The target is desulfoferrodoxin.

Target sequence: MTQLREVYYCEKCGNVVEVLNEGAPALVCCGVPMEKLEAKTEDASTEKHVPFVQEVEGGVLVKVGQNQAHPMLENHYIKFIEVVRKDKVYRLELKPNDMPEGFFPVKKEDIIEVREWCNLHGFWKS

Starting nanobody sequence: QVQLQESGGGLVQTGGSLRLSCKASGRTSSIKVMAWSRQAPGKQREFVASIVLVDDFTYYSGSVKGRFTVSRDNAKETVYLQMNDLKPEDSAVYYCAARPRSLIGDSSEAYPYWGRGTQVTVSS

Computed backbone of the complex, before any changes:
């Protein structure tokens, strides 16, 4: 059984999908069941992936990471940041040379999850 | 079509060190991540550490962080697990695993290739 906002990955082709409507017990891509991704919550190296959430006027500023910016290179960058709340997902799509950060017009208390995707190192949340 | 062979297991006293090796052979150019997992008798297999081969990015389980180090040689076909300050609870069969995608997964279903394992026994 899938749940709303779950992220799935195909090990064969690299497709990443987000569940917008929960349903079937398995998602299949390239003839095999897709892997449900569990976001990592702890940085294990000098490169920072765990998003940092800072309350600011009118919402939050999300940085990847707090004191040291993640690389934003053509072959290695944060592809998107999501702020998940009960009734909305805000997604900021980033490109190489962007800052690995973004403002979201949401109260910190209403946030269920803040998560980001690194094109090389996968899925991370605060 | 990828073969993984662990070596370097053995008996070591508490506080000691041991270095495991995992050699990959076959279609190794398709491998993007290599990992170590372990399984003690009566317990589920648990993630230990991983390395992303393109840039040597490493990730560790909380139980081994600061004590274990994963690394590899320049040929990118052998991965090492340096285990320091070993404890009796580190006793397990250690498995090497590999996958063709760069995403780090700690679930055994994330890895299509596995070695046969090498026994590590830490005596008190």
């Amino acid at each position: 059984m899938t749940q709303l906002r779950e992220v799935y990955y195909c090990e064969k082709c690299g497709n990443v999908v987000e569940v917008l409507n929960e349903g079937a017990p398995a998602l299949v891509c390239c003839g095999v069941p897709m892997e449900k991704l569990e976001a990592k919550t702890e940085d294990a190296s000098t490169e920072k992936h765990v998003p940092f959430v800072q309350e600011v006027e009118g919402g939050v500023l999300v940085k990847v990471g707090q004191n040291q910016a993640h690389p934003m290179l053509e072959n290695h960058y944060i592809k998107f940041i999501e702020v998940v709340r009960k009734d909305k997902v805000y997604r900021l799509e980033l490109k190489p040379n962007d800052m690995p950060e973004g403002f979201f017009p949401v109260k910190k208390e209403d946030i269920i999850e803040v998560r980001e995707w690194c094109n090389l190192h996968g899925f991370w949340k605060s | 079509q990828v073969q993984l062979q662990e070596s370097g297991g053995g008996l070591v006293q508490t506080g000691g060190s041991l270095r495991l090796s995992c050699k990959a052979s076959g279609r190794t150019s398709s491998i993007k991540v290599m990992a170590w997992s372990r399984q003690a008798p009566g317990k589920q297999r648990e993630f230990v550490a991983s390395i992303v081969l393109v840039d040597d990015f490493t990730y560790y389980s909380g139980s081994v962080k600061g004590r274990f180090t994963v690394s590899r040689d320049n040929a990118k076909e052998t991965v090492y697990l340096q285990m320091n300050d070993l404890k009796p609870e580190d006793s397990a069969v250690y498995y090497c695993a590999a996958r063709p995608r760069s995403l780090i997964g700690d679930s055994s279903e994330a890895y299509p290739y596995w070695g046969r394992g090498t026994q590590v026994t830490v005596s008190s």

All structures and binding outcomes here are computer predictions, not measurements.

## Candidate 1

Numbering each chain sequentially, what follows from changing the binder's F to Y at position 57 (CDR2) and I to A at position 104 (CDR3)? The starting design has no reliable placement on the target, so their contacts are unknown.

Predicted affinity decreases, and the starting design remains the current lead. The candidate cannot be placed either, leaving no contacts to explain the result.

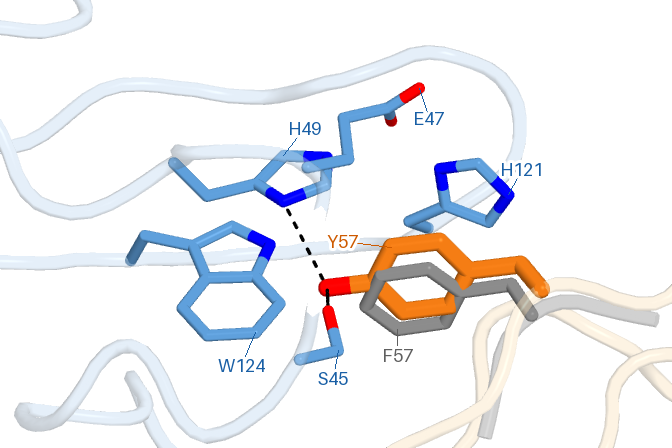
F to Y at position 57 near target H49, H121 and W124, with the old side chain gray, the new one orange and target residues blue. Throughout, dashed lines are the polar contacts of just the one model drawn; the text counts only contacts that most of the models share.

## Candidate 2

From the same start, what do L to I at position 103 and G to S at position 105 do in CDR3?

Computed binding goes up sharply, making this the current lead. A definite interface emerges: binder I103 rests against target Y9, W117, H121 and G122, while S105 hydrogen-bonds to target E35. Isoleucine plausibly suits the aromatic patch and a hydroxyl the carboxylate, though their contributions cannot be separated.

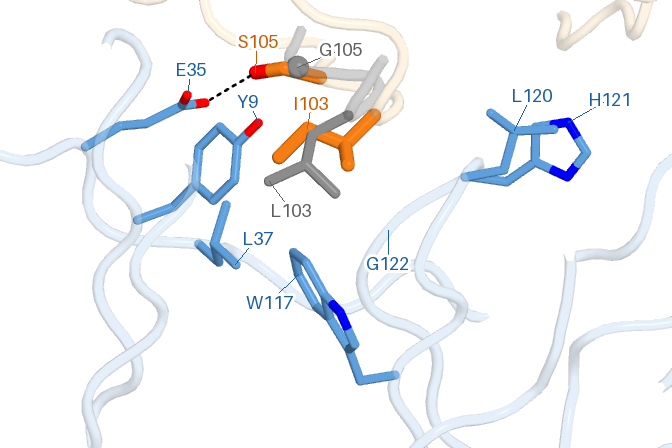
L to I at position 103 and G to S at position 105, with target Y9, E35 and W117.

## Candidate 3

In CDR3, P100 grazes target E11 and P112 has no lasting contact. How do P to L at position 100 and P to R at position 112 fare?

The pair is predicted to boost binding, and both are kept. Binder R112 forms a salt bridge with target E11, despite lying near the positive target K12. That bridge may explain the gain, although L100, without a stable contact, could alter the loop's shape.

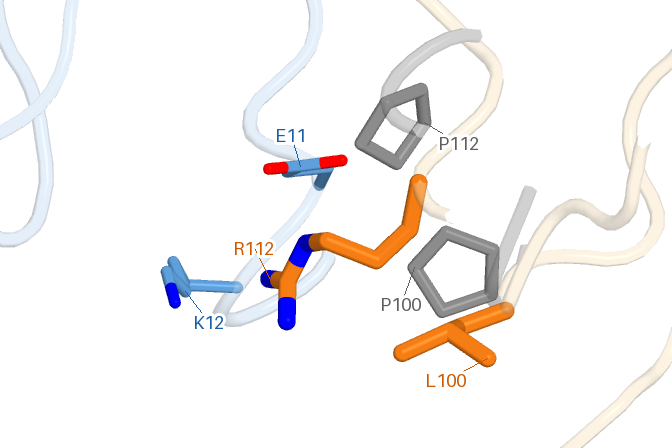
P to L at position 100 and P to R at position 112, with target E11 and K12.

## Candidate 4

CDR2's Y59 lies against target K40, A44 and W124, and CDR3's D106 forms a salt bridge with that lysine. What about Y to K at position 59 with D to L at position 106?

Predicted affinity decreases steeply, so neither is kept. Binder K59 still meets target K40 and W124 and hydrogen-bonds to the E42 backbone, but L106 disengages. Removing the target lysine's acidic partner while adding a nearby positive charge is probably costly.

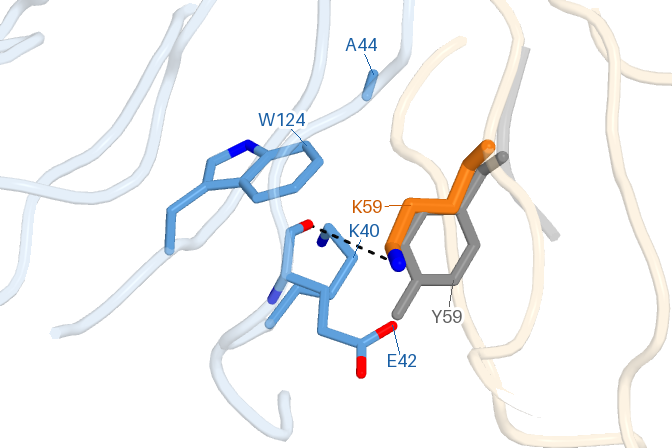
Y to K at position 59, with target K40, E42 and W124.

## Candidate 5

CDR3's R101 contacts target Y9 and E11 and hydrogen-bonds to the E11 and K12 backbone; A110 brushes target E11 and E35. What comes of R to L at position 101 and A to G at position 110?

This candidate is predicted to bind far worse and is dropped. Binder L101 touches target Y9 and E11 through C13 without those hydrogen bonds, while S102 and I103 lose interactions with target L120. Nonpolar contact may be a poor replacement for hydrogen bonding here.

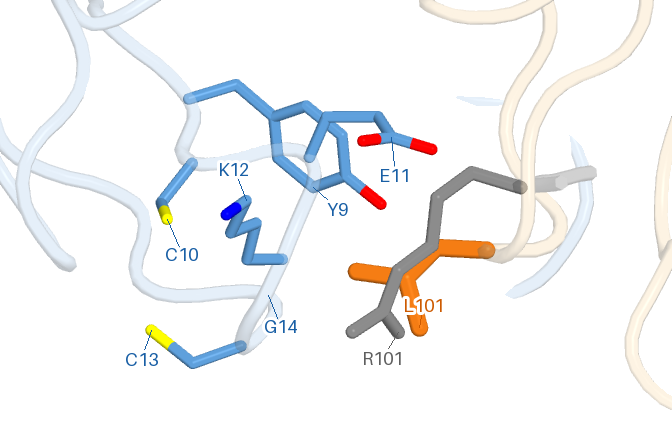
R to L at position 101, with target Y9 through G14.

## Candidate 6

Binder I103 occupies the aromatic patch, its backbone bonded to target L120, and S105 bonds to target E35. How does binding respond to I to R at position 103 and S to T at position 105?

Computed binding goes down greatly, and the current lead stays. No dependable complex emerges, perhaps because the aromatic patch accommodates a long, charged side chain poorly.

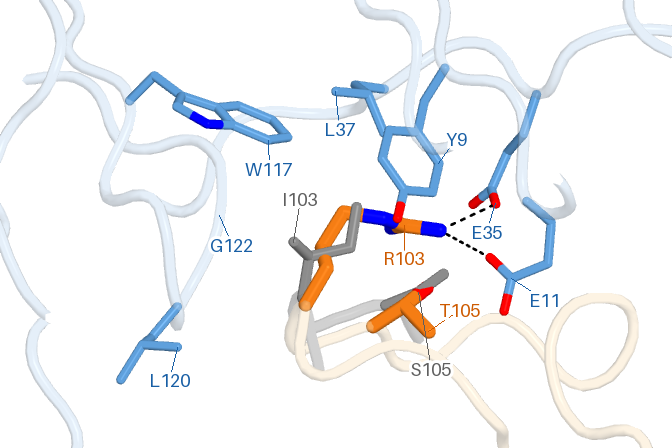
I to R at position 103 and S to T at position 105, with target Y9, E35 and W117.

## Candidate 7

CDR2's D55 hydrogen-bonds to target H121 but sits near the similarly negative E47. What if D to S at position 55 accompanies S to Q at position 105, the partner of target E35?

The combination is computed to be strongly unfavorable and is discarded. Its placement is uncertain, but losing the aspartate's bond may outweigh any relief from repulsion.

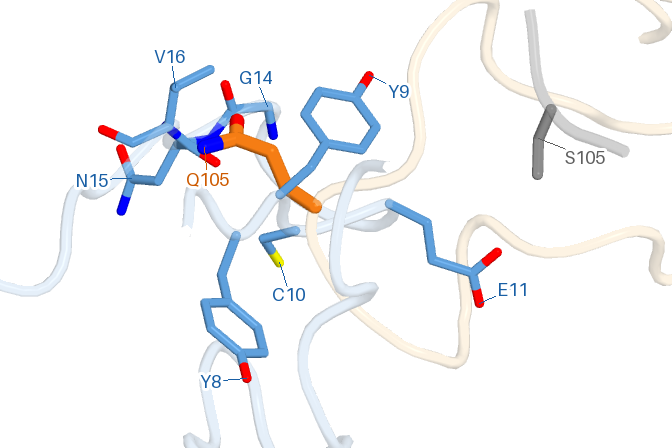
S to Q at position 105, overlaid on the earlier design's pose, with target Y9, E11 and N15.

## Candidate 8

Binder Y59 covers target K40, A44 and W124, while R101 engages target Y9, E11 and K12. What do Y to G at position 59 and R to P at position 101 bring?

They are predicted to diminish binding greatly and are left behind. Binder G59 only skims target A44, and P101 touches target Y9 and E11 without hydrogen bonding. Losing both ring packing and polar bonds is the likely cost.

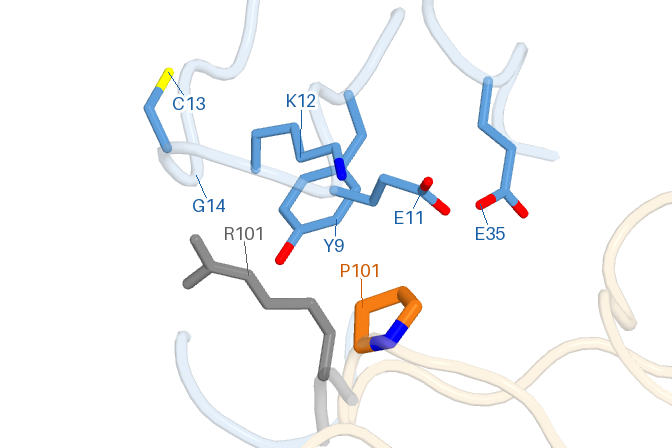
R to P at position 101, with target Y9, E11 and K12.

## Candidate 9

CDR2's V54 touches target L120, and binder I104 leans on target H121, their backbones hydrogen-bonded. What happens with V to P at position 54 and I to V at position 104?

Predicted affinity decreases, leaving the current lead in place. Binder V104 retains target H121 and adds K40, but P54 disengages, I103 loses target H121 and D106 loses its salt bridge. These scattered losses suggest that the loops shift.

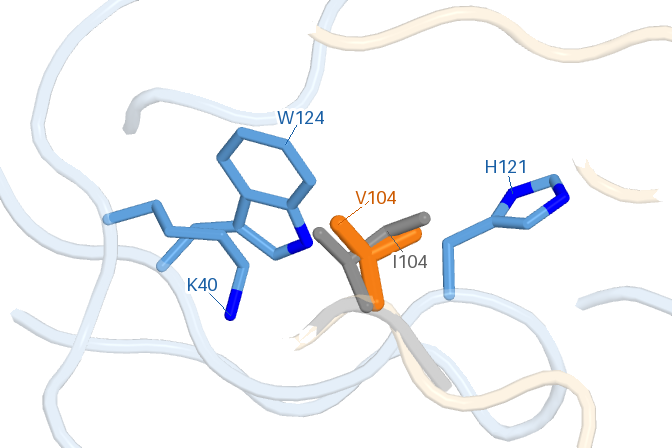
I to V at position 104, with target K40, H121 and W124.

## Candidate 10

Binder Y59 rests by target W124, and I103 by target Y9 and W117. How do Y to M at position 59 and I to K at position 103 compare?

The candidate is predicted to bind much worse and is set aside without a reliable docking arrangement. As with arginine, charge at position 103 is a plausible cause, though the missing tyrosine may contribute.

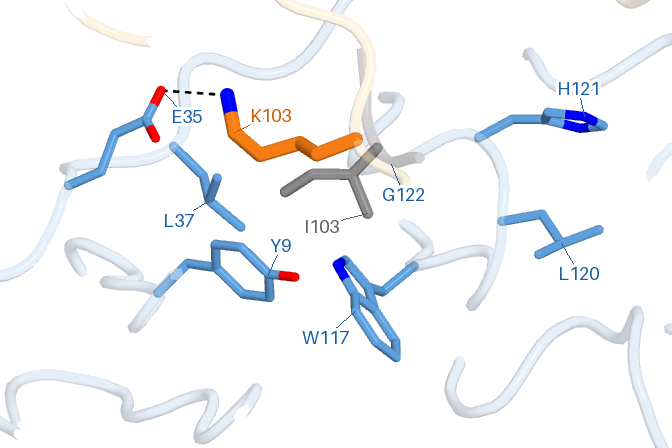
I to K at position 103, with target Y9, W117 and H121.

## Candidate 11

Binder D55 and S105 hydrogen-bond to target H121 and E35, respectively. What results from D to A at position 55 and S to P at position 105?

Computed binding goes down sharply, and neither substitution survives. The binder's placement becomes uncertain, possibly because neither new side chain can supply those bonds and proline constrains the loop.

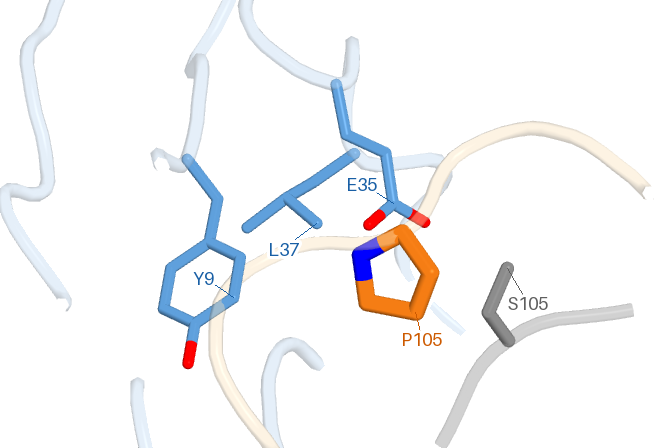
S to P at position 105, overlaid on the earlier design's pose, with target Y9, E35 and L37.

## Candidate 12

In CDR2, T58 grazes target A44, while Y59 lies on target K40, A44 and W124. What is the effect of T to I at position 58 and Y to A at position 59?

The pair is computed to be unfavorable and is dropped. Both new residues make only glancing contact, and binder I103 and I104 lose their backbone bonds to the target. Alanine is probably too small to replace the ring.

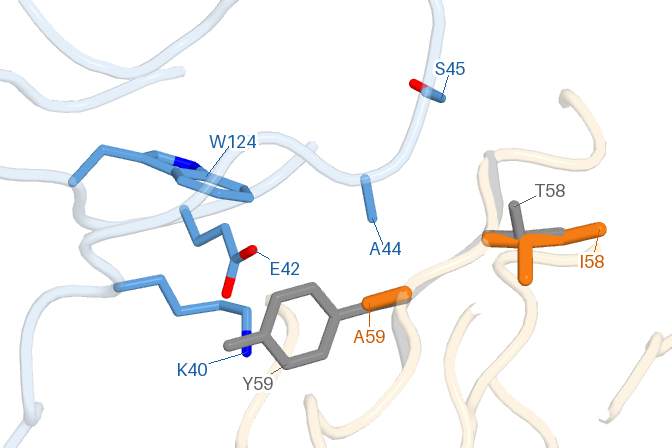
T to I at position 58 and Y to A at position 59, with target K40, A44 and W124.

## Candidate 13

Binder F57 nestles against target E47, H49, H121 and W124, and CDR3's R99 forms a salt bridge with target E35. Where do F to E at position 57 and R to K at position 99 lead?

Predicted affinity is essentially unchanged, so the current lead stays. Binder E57 hydrogen-bonds to target S45, T46 and the E47 backbone, T58 bonds to target S45, and K99 pairs with target E11. These gains may offset lost aromatic packing, repulsion from target E47 and the loss of binder D106's salt bridge.

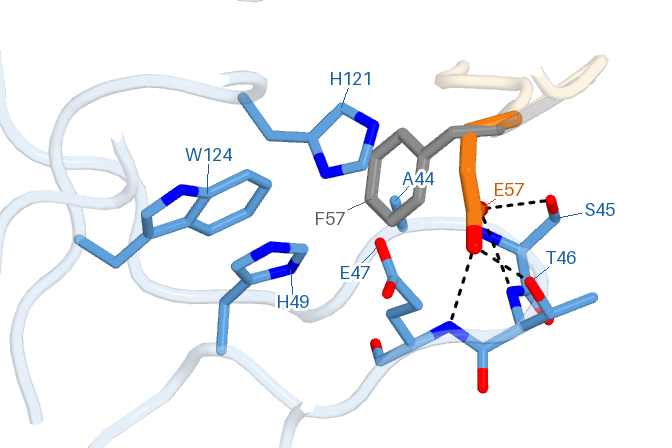
F to E at position 57, with target S45, T46 and E47.

## Candidate 14

Binder D55 bonds to target H121, and A110 lightly touches target E11 and E35. What about D to E at position 55 with A to D at position 110?

Predicted affinity decreases greatly, and the pair is rejected. There is no trustworthy complex to inspect, but glutamate may be too long for the histidine bond, or the new aspartate may repel the target's acids.

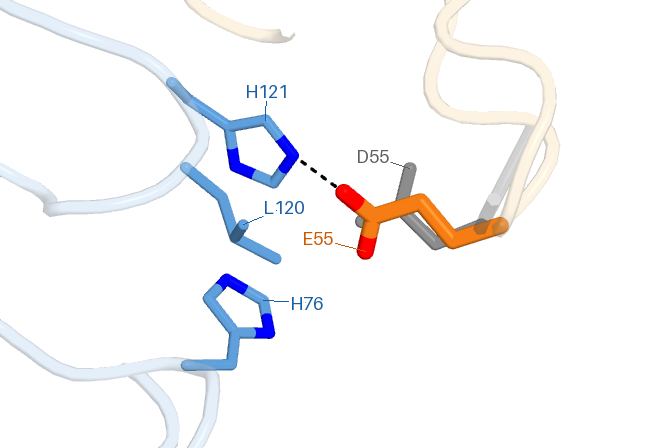
D to E at position 55, with target H76, L120 and H121.

## Candidate 15

With binder Y59 against target K40, A44 and W124, and S105 bonded to target E35, how do Y to G at position 59 and S to L at position 105 perform?

They are predicted to diminish binding severely and are not retained. The binder has no clear placement, plausibly because a packing ring and a hydrogen-bonding hydroxyl disappear together.

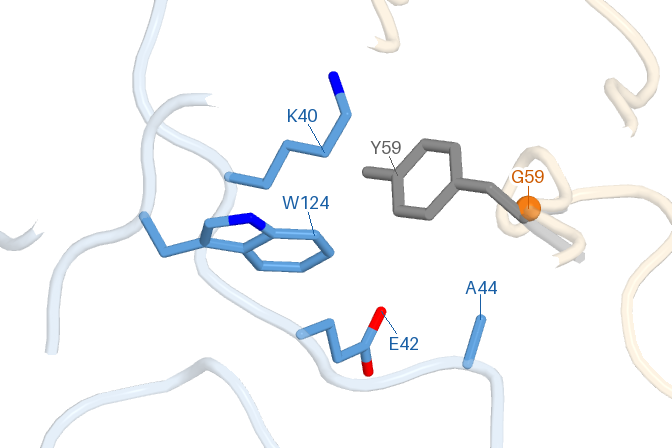
Y to G at position 59, with target K40, A44 and W124.

## Candidate 16

CDR3's S102 touches target L120 and bonds to its backbone, beside binder D55's partner, target H121. What follows D to E at position 55 and S to D at position 102?

Computed binding goes down steeply, and the current lead holds. The geometry is unresolved. Glutamate at position 55 is again suspect, but aspartate also cannot donate a hydrogen bond as serine does.

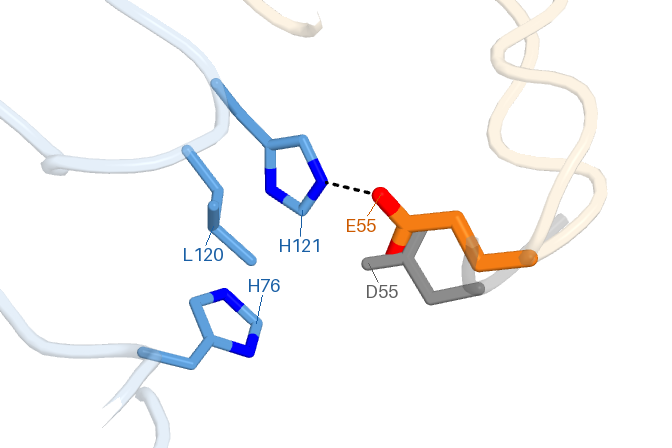
D to E at position 55, beside target H76, L120 and H121.

## Candidate 17

Binder T58 skims target A44, and S105 bonds to target E35. What happens when T to I at position 58 joins S to Q at position 105?

Computed binding stays about level, and neither is adopted. Binder I58 still only skims the target, while Q105 bonds to the backbone of target K36 and rests on L37, apparently replacing serine's contribution. This tolerance suggests that positions 55 and 59 drive the losses in candidates 7 and 12, respectively.

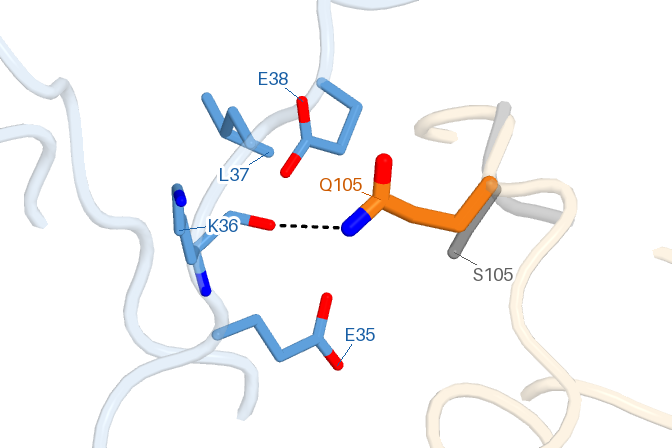
S to Q at position 105, with target E35, K36 and L37.

## Candidate 18

CDR1's V33 has no persistent target contact, while binder R101 engages target Y9, E11 and K12. What do V to T at position 33 and R to T at position 101 yield?

Predicted affinity increases, and both are kept. Binder T101 lies against target Y9 and hydrogen-bonds to it, and I104 gains target W124, although V52 and I103 lose contact with target H121. Unlike leucine or proline, threonine preserves side-chain hydrogen bonding at position 101, which may explain the gain. T33 still lacks a stable contact but could help indirectly.

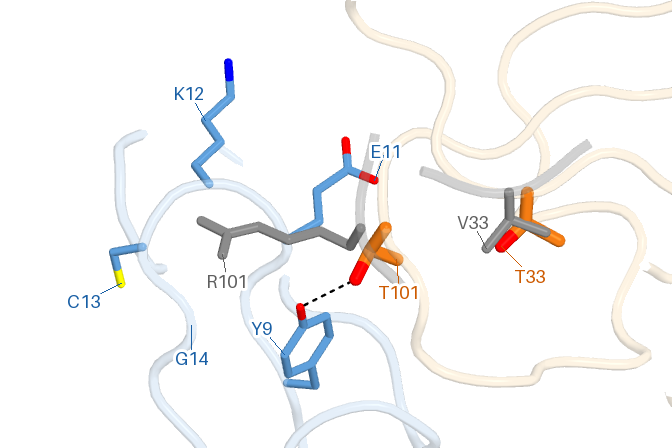
R to T at position 101 and V to T at position 33, with target Y9, E11 and K12.

## What the predictions favor

Candidate 18 is the best design overall, predicted to bind far better than the start. It also carries the substitutions from candidates 2 and 3.

Final sequence: QVQLQESGGGLVQTGGSLRLSCKASGRTSSIKTMAWSRQAPGKQREFVASIVLVDDFTYYSGSVKGRFTVSRDNAKETVYLQMNDLKPEDSAVYYCAARLTSIISDSSEAYRYWGRGTQVTVSS

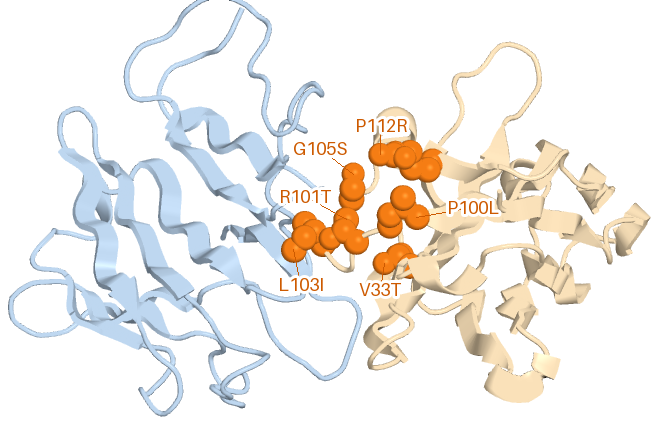
The final complex, with the target pale blue, the binder pale orange and side chains that differ from the start as orange spheres.

The predictions favor an interface carried by CDR3 and CDR2. In CDR3, they prefer hydrophobic I103 and I104 against the target's aromatic residues, flanked by neutral hydrogen-bonding side chains: T101 for target Y9, S102 for the target L120 backbone, and S105 for target E35, with glutamine tolerated there. Binder R99, R112 and D106 complement the charges of target E35, E11 and K40, respectively.

In CDR2, they favor a short acid at position 55 for target H121 and tyrosine at position 59 over target K40, A44 and W124. Position 57 appears able to trade aromatic packing for hydrogen bonds.

Because substitutions come in pairs, individual effects remain inferences. With that limit, the predictions discourage positive charge at position 103, nonpolar residues at 101 or 105, a smaller side chain at 104, and replacing binder D55 or Y59.